Student: The target is a calponin-homology (CH) domain-containing protein from Durocryptodira: PPKEKPKRPALDRRELTRPRLAPRAQSRKALVEKFGGAASGPAPNIKKTGGTNTIKNMLLEWCRAKTRGYEHVDIQNFSSSWSSGLAFCALIHKFFPDAFDYAALDPANRRENFALAFATAEQHADCAPLLEVEDMVRMSVPDSKCVYTYVQELYRSLVDKGLVKTKKK

The starting nanobody, numbered sequentially along its chain, is: EVQLVESGGGVVQPGGSLRLSCAASGFFSDILIEYWYRQAAGIERELIASIMRGGSPKYVDSVKGRFTISRDNSENTMYLQMNSLRAEDTGLYYCAAIAIKKTRGPFYWGQGTLVTVSS

Predicted structure:
């Protein structure tokens, strides 16, 4: 019996070698270089108050405000609060309420919830699909750095679409 | 991989009806949600209706009351019944779906079917 379980050959990473949506310099490096430091022009001075914790807390509070009233969602952090996938779904549904029926979702259906959220955000907000569904499902509690990075990208994508700050009504 | 094939488009008079079909094939996992989009000449493709497995249909305001989306799970086919058609409903109609595979849930598109509403 073969002891090397080639169930995960390295070549199954064909998805990793294929640019996602576009060679828009989708690589994280090219995006960071293009938007490094000047991504927001003169970054709001509030980003410098209290360092990275202040920026992270502001984003967290934004997530809480946007998901107020959504069943099964009470965002307290960038890790365990996102385990069911419904926090992602709620945040995205807030901006695209016609894209799916939030009330039909079940927190137990983690794989389905992640897949719906990430695909919807990519299609409707042009949000880069930085998180893989299988990675999220494999861990009972998502990695907070990964969630935070994704939510930052979603936030920026929504700002680029004009859905944040200028059309709140 | 999932393939979506639309059918049922054609030319119809204002006030008329058409029924579009979207057949899904090649599925390895359940389809989570299906959509109808349309694209008129010179504008971006717009979502018009969606239906989740086990959920209620959703419609944009411009088609509410005139269009009805439904699904036959045994045939993996979605339908769009379009009544009271107007000239502004002319366009290329696409079905789309999110279908989950064991590793990720990609977004799939059909090729489109043309609907022309004219006298």
């Amino acid at each position: 019996p073969p002891k090397e379980k080639p169930k995960r050959p390295a070549l199954d990473r064909r998805e990793l070698t294929r640019p996602r949506l576009a060679p828009r310099a989708q690589s994280r490096k090219a995006l960071v270089e293009k938007f490094g430091g000047a991504a927001s022009g003169p970054a709001p001075n509030i980003k410098k108050t209290g360092g990275t914790n202040t920026i992270k807390n502001m984003l967290l509070e934004w997530c809480r405000a946007k998901t107020r009233g959504y069943e099964h969602v009470d965002i307290q952090n960038f890790s365990s609060s996102w385990s069911s996938g419904l926090a992602f779904c709620a945040l995205i549904h807030k901006f695209f309420p016609d894209a799916f029926d939030y009330a039909a979702l079940d927190p137990a259906n983690r794989r389905e919830n992640f897949a719906l959220a990430f695909a919807t955000a990519e299609q409707h907000a042009d949000c880069a699909p930085l998180l893989e569904v299988e990675d999220m499902v494999r861990m009972s509690v998502p990695d907070s750095k990964c969630v935070y990075t994704y939510v930052q990208e979603l936030y920026r994508s929504l700002v680029d679409k004009g859905l944040v700050k200028t059309k709140k009504k | 991989e999932v393939q979506l094939v639309e059918s049922g488009g054609g030319v119809v008079q204002p006030g008329g009806s058409l029924r579009l079909s979207c057949a899904a094939s090649g599925f390895f996992s359940d389809i989570l949600i299906e959509y109808w989009y349309r694209q008129a000449a010179g504008i971006e493709r717009e979502l018009i209706a969606s239906i989740m497995r086990g959920g209620s249909p959703k419609y944009v305001d411009s088609v509410k009351g005139r269009f009805t989306i439904s699904r036959d799970n045994s045939e993996n086919t979605m339908y769009l019944q379009m009544n009271s058609l107007r000239a502004e409903d002319t366009g290329l109609y696409y079905c789309a779906a999110i279908a989950i595979k064991k590793t990720r849930g990609p977004f799939y598109w059909g090729q489109g079917t043309l609907v022309t509403v004219s006298s």

Tutor: All the structures and binding effects here come from computation rather than experiment.

Student: What does F107V do to the binder?

Tutor: It is predicted to be harmful. Phe107, in the binder's CDR3 loop, rests against the target's Gln123, whereas the valine mutant has no reliable pose. Valine may be too short to replace the ring.

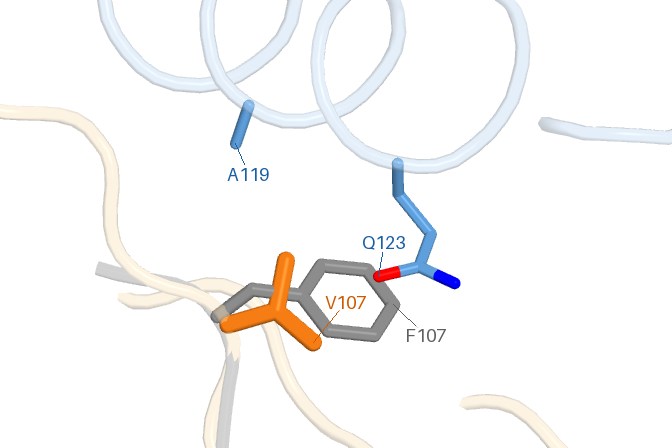
F107V near target Ala119 and Gln123, overlaid on the earlier pose, with the old side chain gray, the new one orange and target residues blue. These views use one predicted model apiece and draw its polar contacts as dashes; the description keeps to bonds found in a majority of the models.

Student: And F107E?

Tutor: This mutant is inferior to the start by the score. It cannot be placed with confidence, so I can only infer that charged glutamate is a poor substitute for a flat, nonpolar face against the target's Gln123. Phe107 stays.

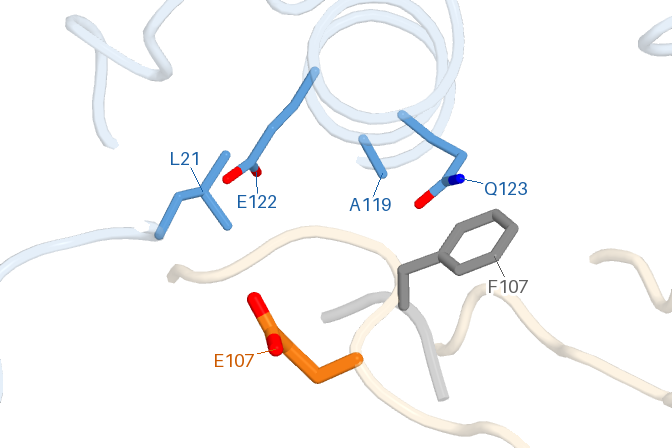
F107E overlaid on the earlier pose, near target Ala119, Glu122 and Gln123.

Student: What about Y35T in CDR1?

Tutor: It is predicted to be very damaging. The binder's Tyr35 hydrogen-bonds to the backbone of the target's Ala99, and with threonine no dependable pose emerges. Threonine keeps a hydroxyl but presumably lacks the ring's reach and bulk.

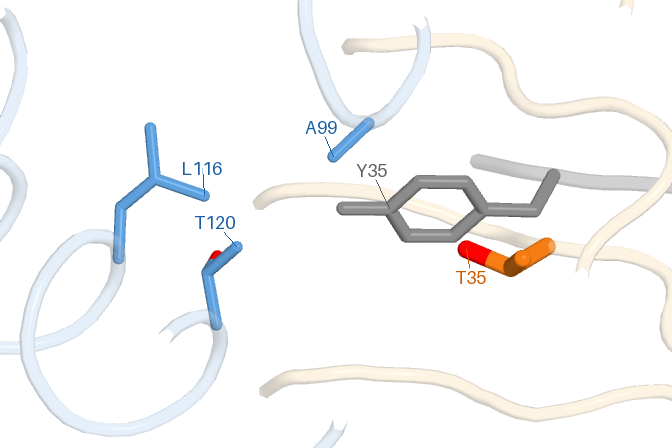
Y35T with target Ala99, Leu116 and Thr120.

Student: How do D30R and L32I fare together?

Tutor: The pair is predicted to be helpful, and this mutant becomes the working design. In CDR1, neither aspartate nor arginine at position 30 makes a steady contact. Leu32 lies against the target's Glu112, while Ile32 also reaches its Leu116. That added nonpolar contact may help, but neither mutation can take the credit alone.

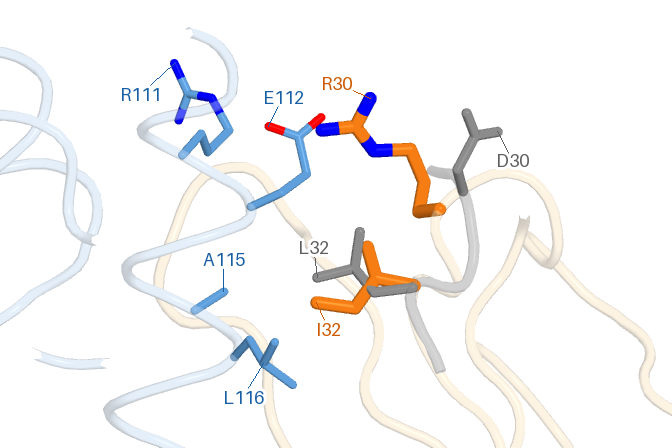
D30R and L32I with target Arg111, Glu112, Ala115 and Leu116.

Student: What happens with Y59D and I100K?

Tutor: By the score, the mutant is inferior to the working design. In CDR2, Asp59 loses tyrosine's faint contact with the target's Asp98. In CDR3, Ile100 sits against target Arg111, Glu112 and Ala115; lysine drops Ala115 but forms a salt bridge with Glu112. The pose shifts, restoring the binder's Tyr35 hydrogen bond, absent in the working design, but costing contacts from its Ile32, Met52 and Ser56. Those losses may outweigh the new charge pair.

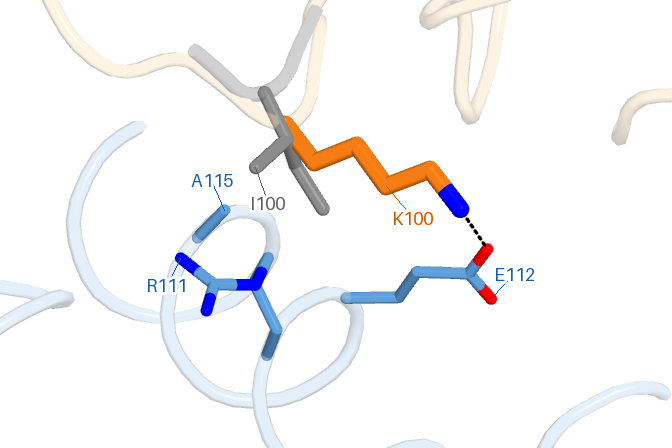
I100K near target Arg111, Glu112 and Ala115, with the old binder overlaid on the new pose.

Student: How about I33F?

Tutor: That is predicted to be severely harmful. Ile33 in CDR1 nestles against the target's hydrophobic Phe100 and Leu116, and the mutant has no convincing pose. Phenylalanine is hydrophobic too, so size or shape is the likely problem.

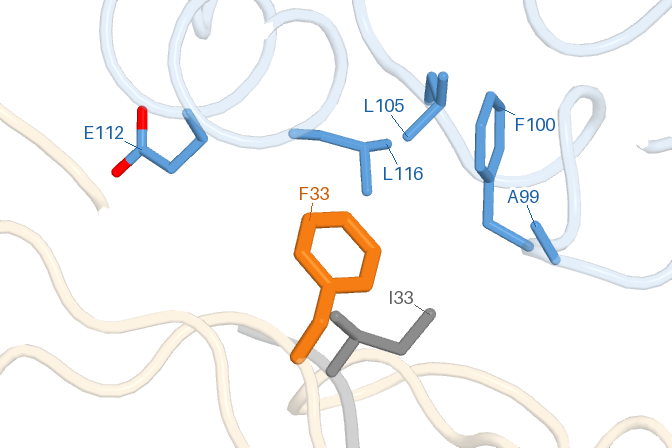
I33F with target Phe100, Leu105 and Leu116.

Student: And I32T combined with S56K?

Tutor: The combination is far inferior by the score. The binder's Ile32 contacts target Glu112 and Leu116, and the backbone of Ser56 in CDR2 hydrogen-bonds to target Asp101. The mutant's placement is uncertain. A more polar residue at 32 or a long, charged one at 56 could be responsible.

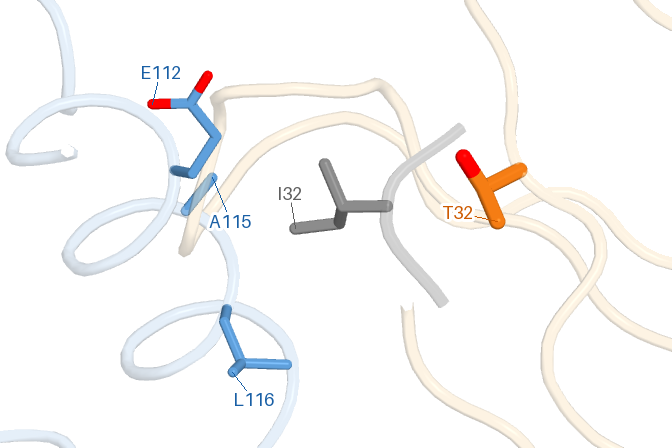
I32T overlaid on the earlier pose, near target Glu112, Ala115 and Leu116.

Student: What does Y35E do?

Tutor: Glutamate there is predicted to be highly damaging. In the working design, Tyr35 only grazes the target's Ala99, Leu116 and Thr120, yet replacing it leaves no reliable pose. Trading a ring for a charge in these largely nonpolar surroundings is plausibly costly.

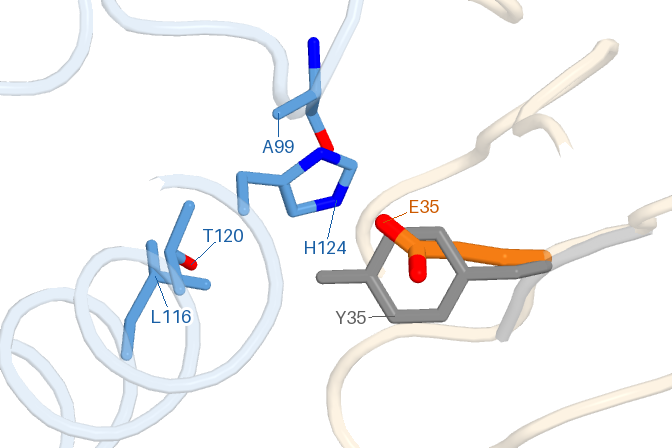
Y35E overlaid on the earlier pose, near target Ala99, Leu116 and Thr120.

Student: What about S56T with F107W?

Tutor: Together they are predicted to be harmful. Trp107 adds the target's Ala119 to the existing Gln123 contact, and the binder's Ile32 and Thr103 gain contacts too. However, Thr56 only brushes target Asp101, losing the backbone hydrogen bond, and the binder's Met52 comes away from target Phe100 and Asp101. The weakened CDR2 contacts may matter more than the gains, though the two mutations' effects cannot be separated.

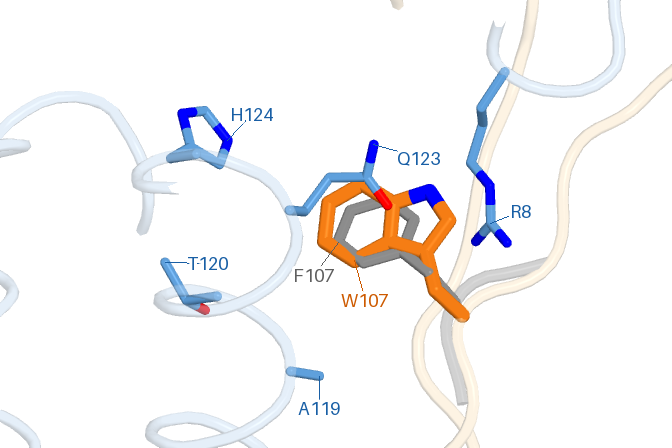
F107W near target Ala119 and Gln123, with the old binder overlaid on the new pose.

Student: How does G105A compare?

Tutor: It is superior by the score and joins the working design. Gly105 in CDR3 hardly meets the target's Ala119, whereas alanine settles against its Ala115. The binder's Ile32 also gains Ala115 and its Phe107 gains Ala119, although the Ser56 hydrogen bond goes. The added methyl probably fills a small gap and may steady the loop.

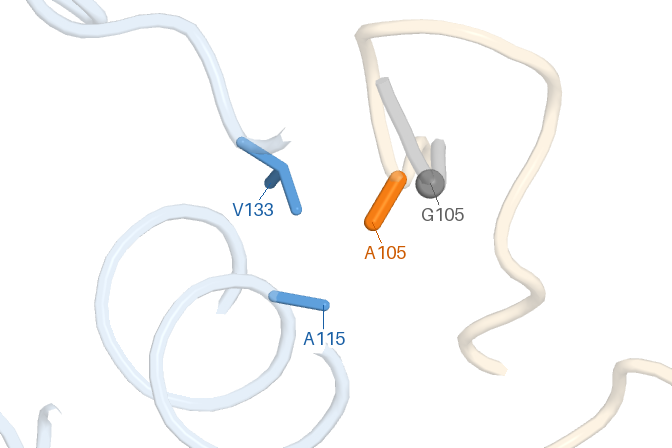
G105A with target Ala115 and Val133.

Student: And Y35L?

Tutor: It is predicted to be very harmful. Of tyrosine's light contacts with target Ala99, Leu116 and Thr120, leucine keeps only the first, while the binder's Ser56 regains its hydrogen bond. These contacts do not explain so large an effect. With threonine and glutamate also faring badly, the position seems to need something particular to tyrosine, perhaps its ring.

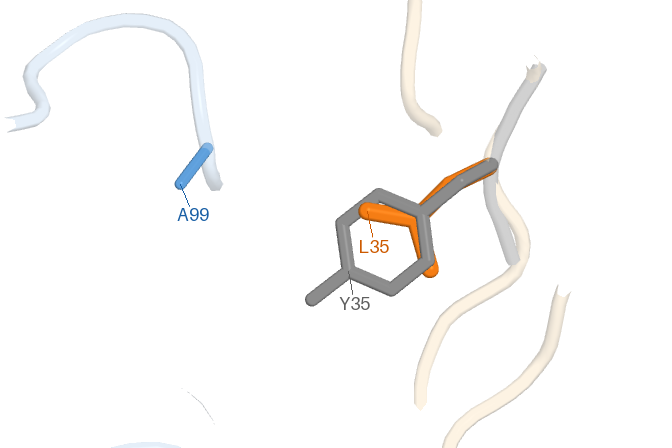
Y35L near target Ala99, with the old binder overlaid on the new pose.

Student: What comes of M52F plus I98Y?

Tutor: By the score, that mutant is far inferior. Met52 in CDR2 leans on the target's Leu105 and Leu116, and Ile98 in CDR3 on its Leu116 and Ala119. With both replaced, no trustworthy pose appears. Either rigid ring, or both, might crowd the patch around Leu116.

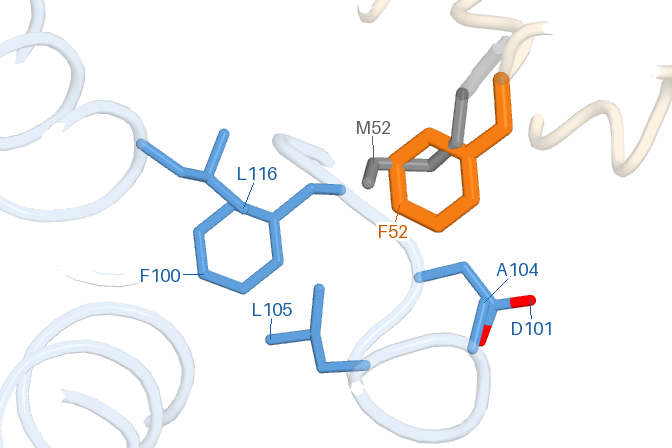
M52F overlaid on the earlier pose, near target Phe100, Leu105 and Leu116.

Student: What about I98L?

Tutor: It is predicted to be strongly advantageous and is carried into the working design. Leu98 keeps the target's Leu116 and Ala119 and adds Ala115. As the pose shifts, the binder's framework Glu44 forms a salt bridge with target Lys161, and Ser56 again bonds to target Asp101. In exchange, the binder's Ile32 leaves Ala115 and Leu116, and its Lys58 loses a hydrogen bond to the backbone of target Pro97. Leucine is the same size as isoleucine but branches farther from the backbone, which may fit this helix better.

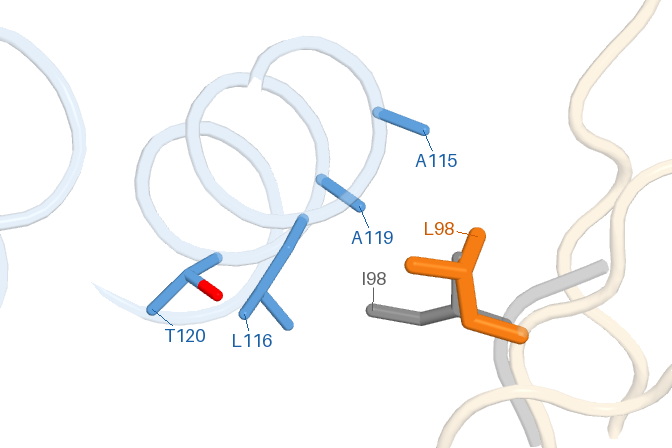
I98L with target Ala115, Leu116, Ala119 and Thr120.

Student: And L98V?

Tutor: Valine is predicted to be harmful, so Leu98 stays. Of leucine's three target partners, only Ala119 remains. The pose moves and the Glu44 salt bridge breaks, although the binder's Ile32 and Ile100 pick up contacts. Valine is probably too short to span the patch.

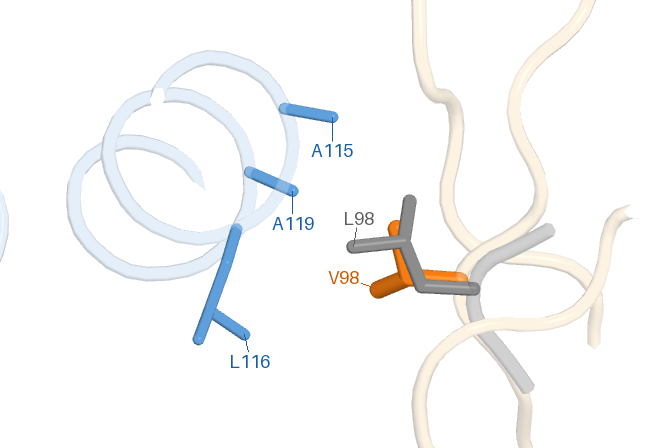
L98V with target Ala115, Leu116 and Ala119.

Student: How does I32F do?

Tutor: It is inferior by the score, and Ile32 is kept. Phenylalanine retains the target's Glu112 and adds Leu116. In the shifted pose, the binder's Met52 reaches target Ala104 and its Lys102 backbone bonds to target Arg111, while its Thr103 leaves target Glu134. The contacts give no clear reason for the decline.

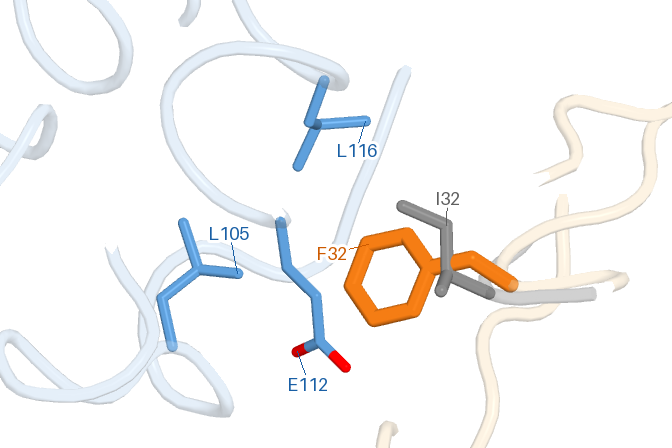
I32F with target Leu105, Glu112 and Leu116.

Student: Which design comes out best overall?

Tutor: The one carrying D30R, L32I, I98L and G105A, which is far superior to the start by the score and has a confidently predicted interface: EVQLVESGGGVVQPGGSLRLSCAASGFFSRIIIEYWYRQAAGIERELIASIMRGGSPKYVDSVKGRFTISRDNSENTMYLQMNSLRAEDTGLYYCAALAIKKTRAPFYWGQGTLVTVSS

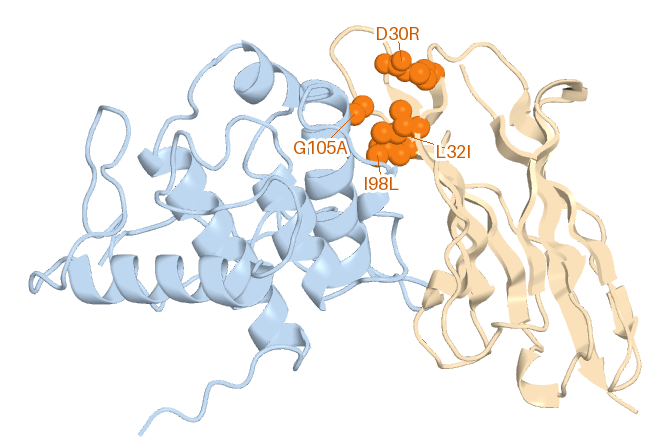
The whole final complex, with the target pale blue, the binder pale orange and side chains that differ from the start as orange spheres.

Student: So what does this target want from a binder?

Tutor: The predictions favor closely fitted nonpolar side chains around the target's Phe100, Ala115, Leu116 and Ala119. On the binder, that means leucine at 98, alanine at 105 and isoleucine at 33, with Met52 alongside. They also favor tyrosine at 35 and phenylalanine at 107, the latter against target Gln123. Isoleucines at 32 and 100 cover target Glu112 and Arg111, although positions 52 and 100 change only in double mutants.

Polar contacts complete the modelled interface. The binder's Arg30 now forms a salt bridge with target Glu112, as Glu44 does with target Lys161, and its Tyr37, Arg45, Ser50 and Ser56 supply hydrogen bonds. None is tested alone.

The predictions argue against smaller or acidic residues at 35 and 107, valine at 98, and phenylalanine at 32 or 33. Here they tend to reward small refinements of shape over added bulk.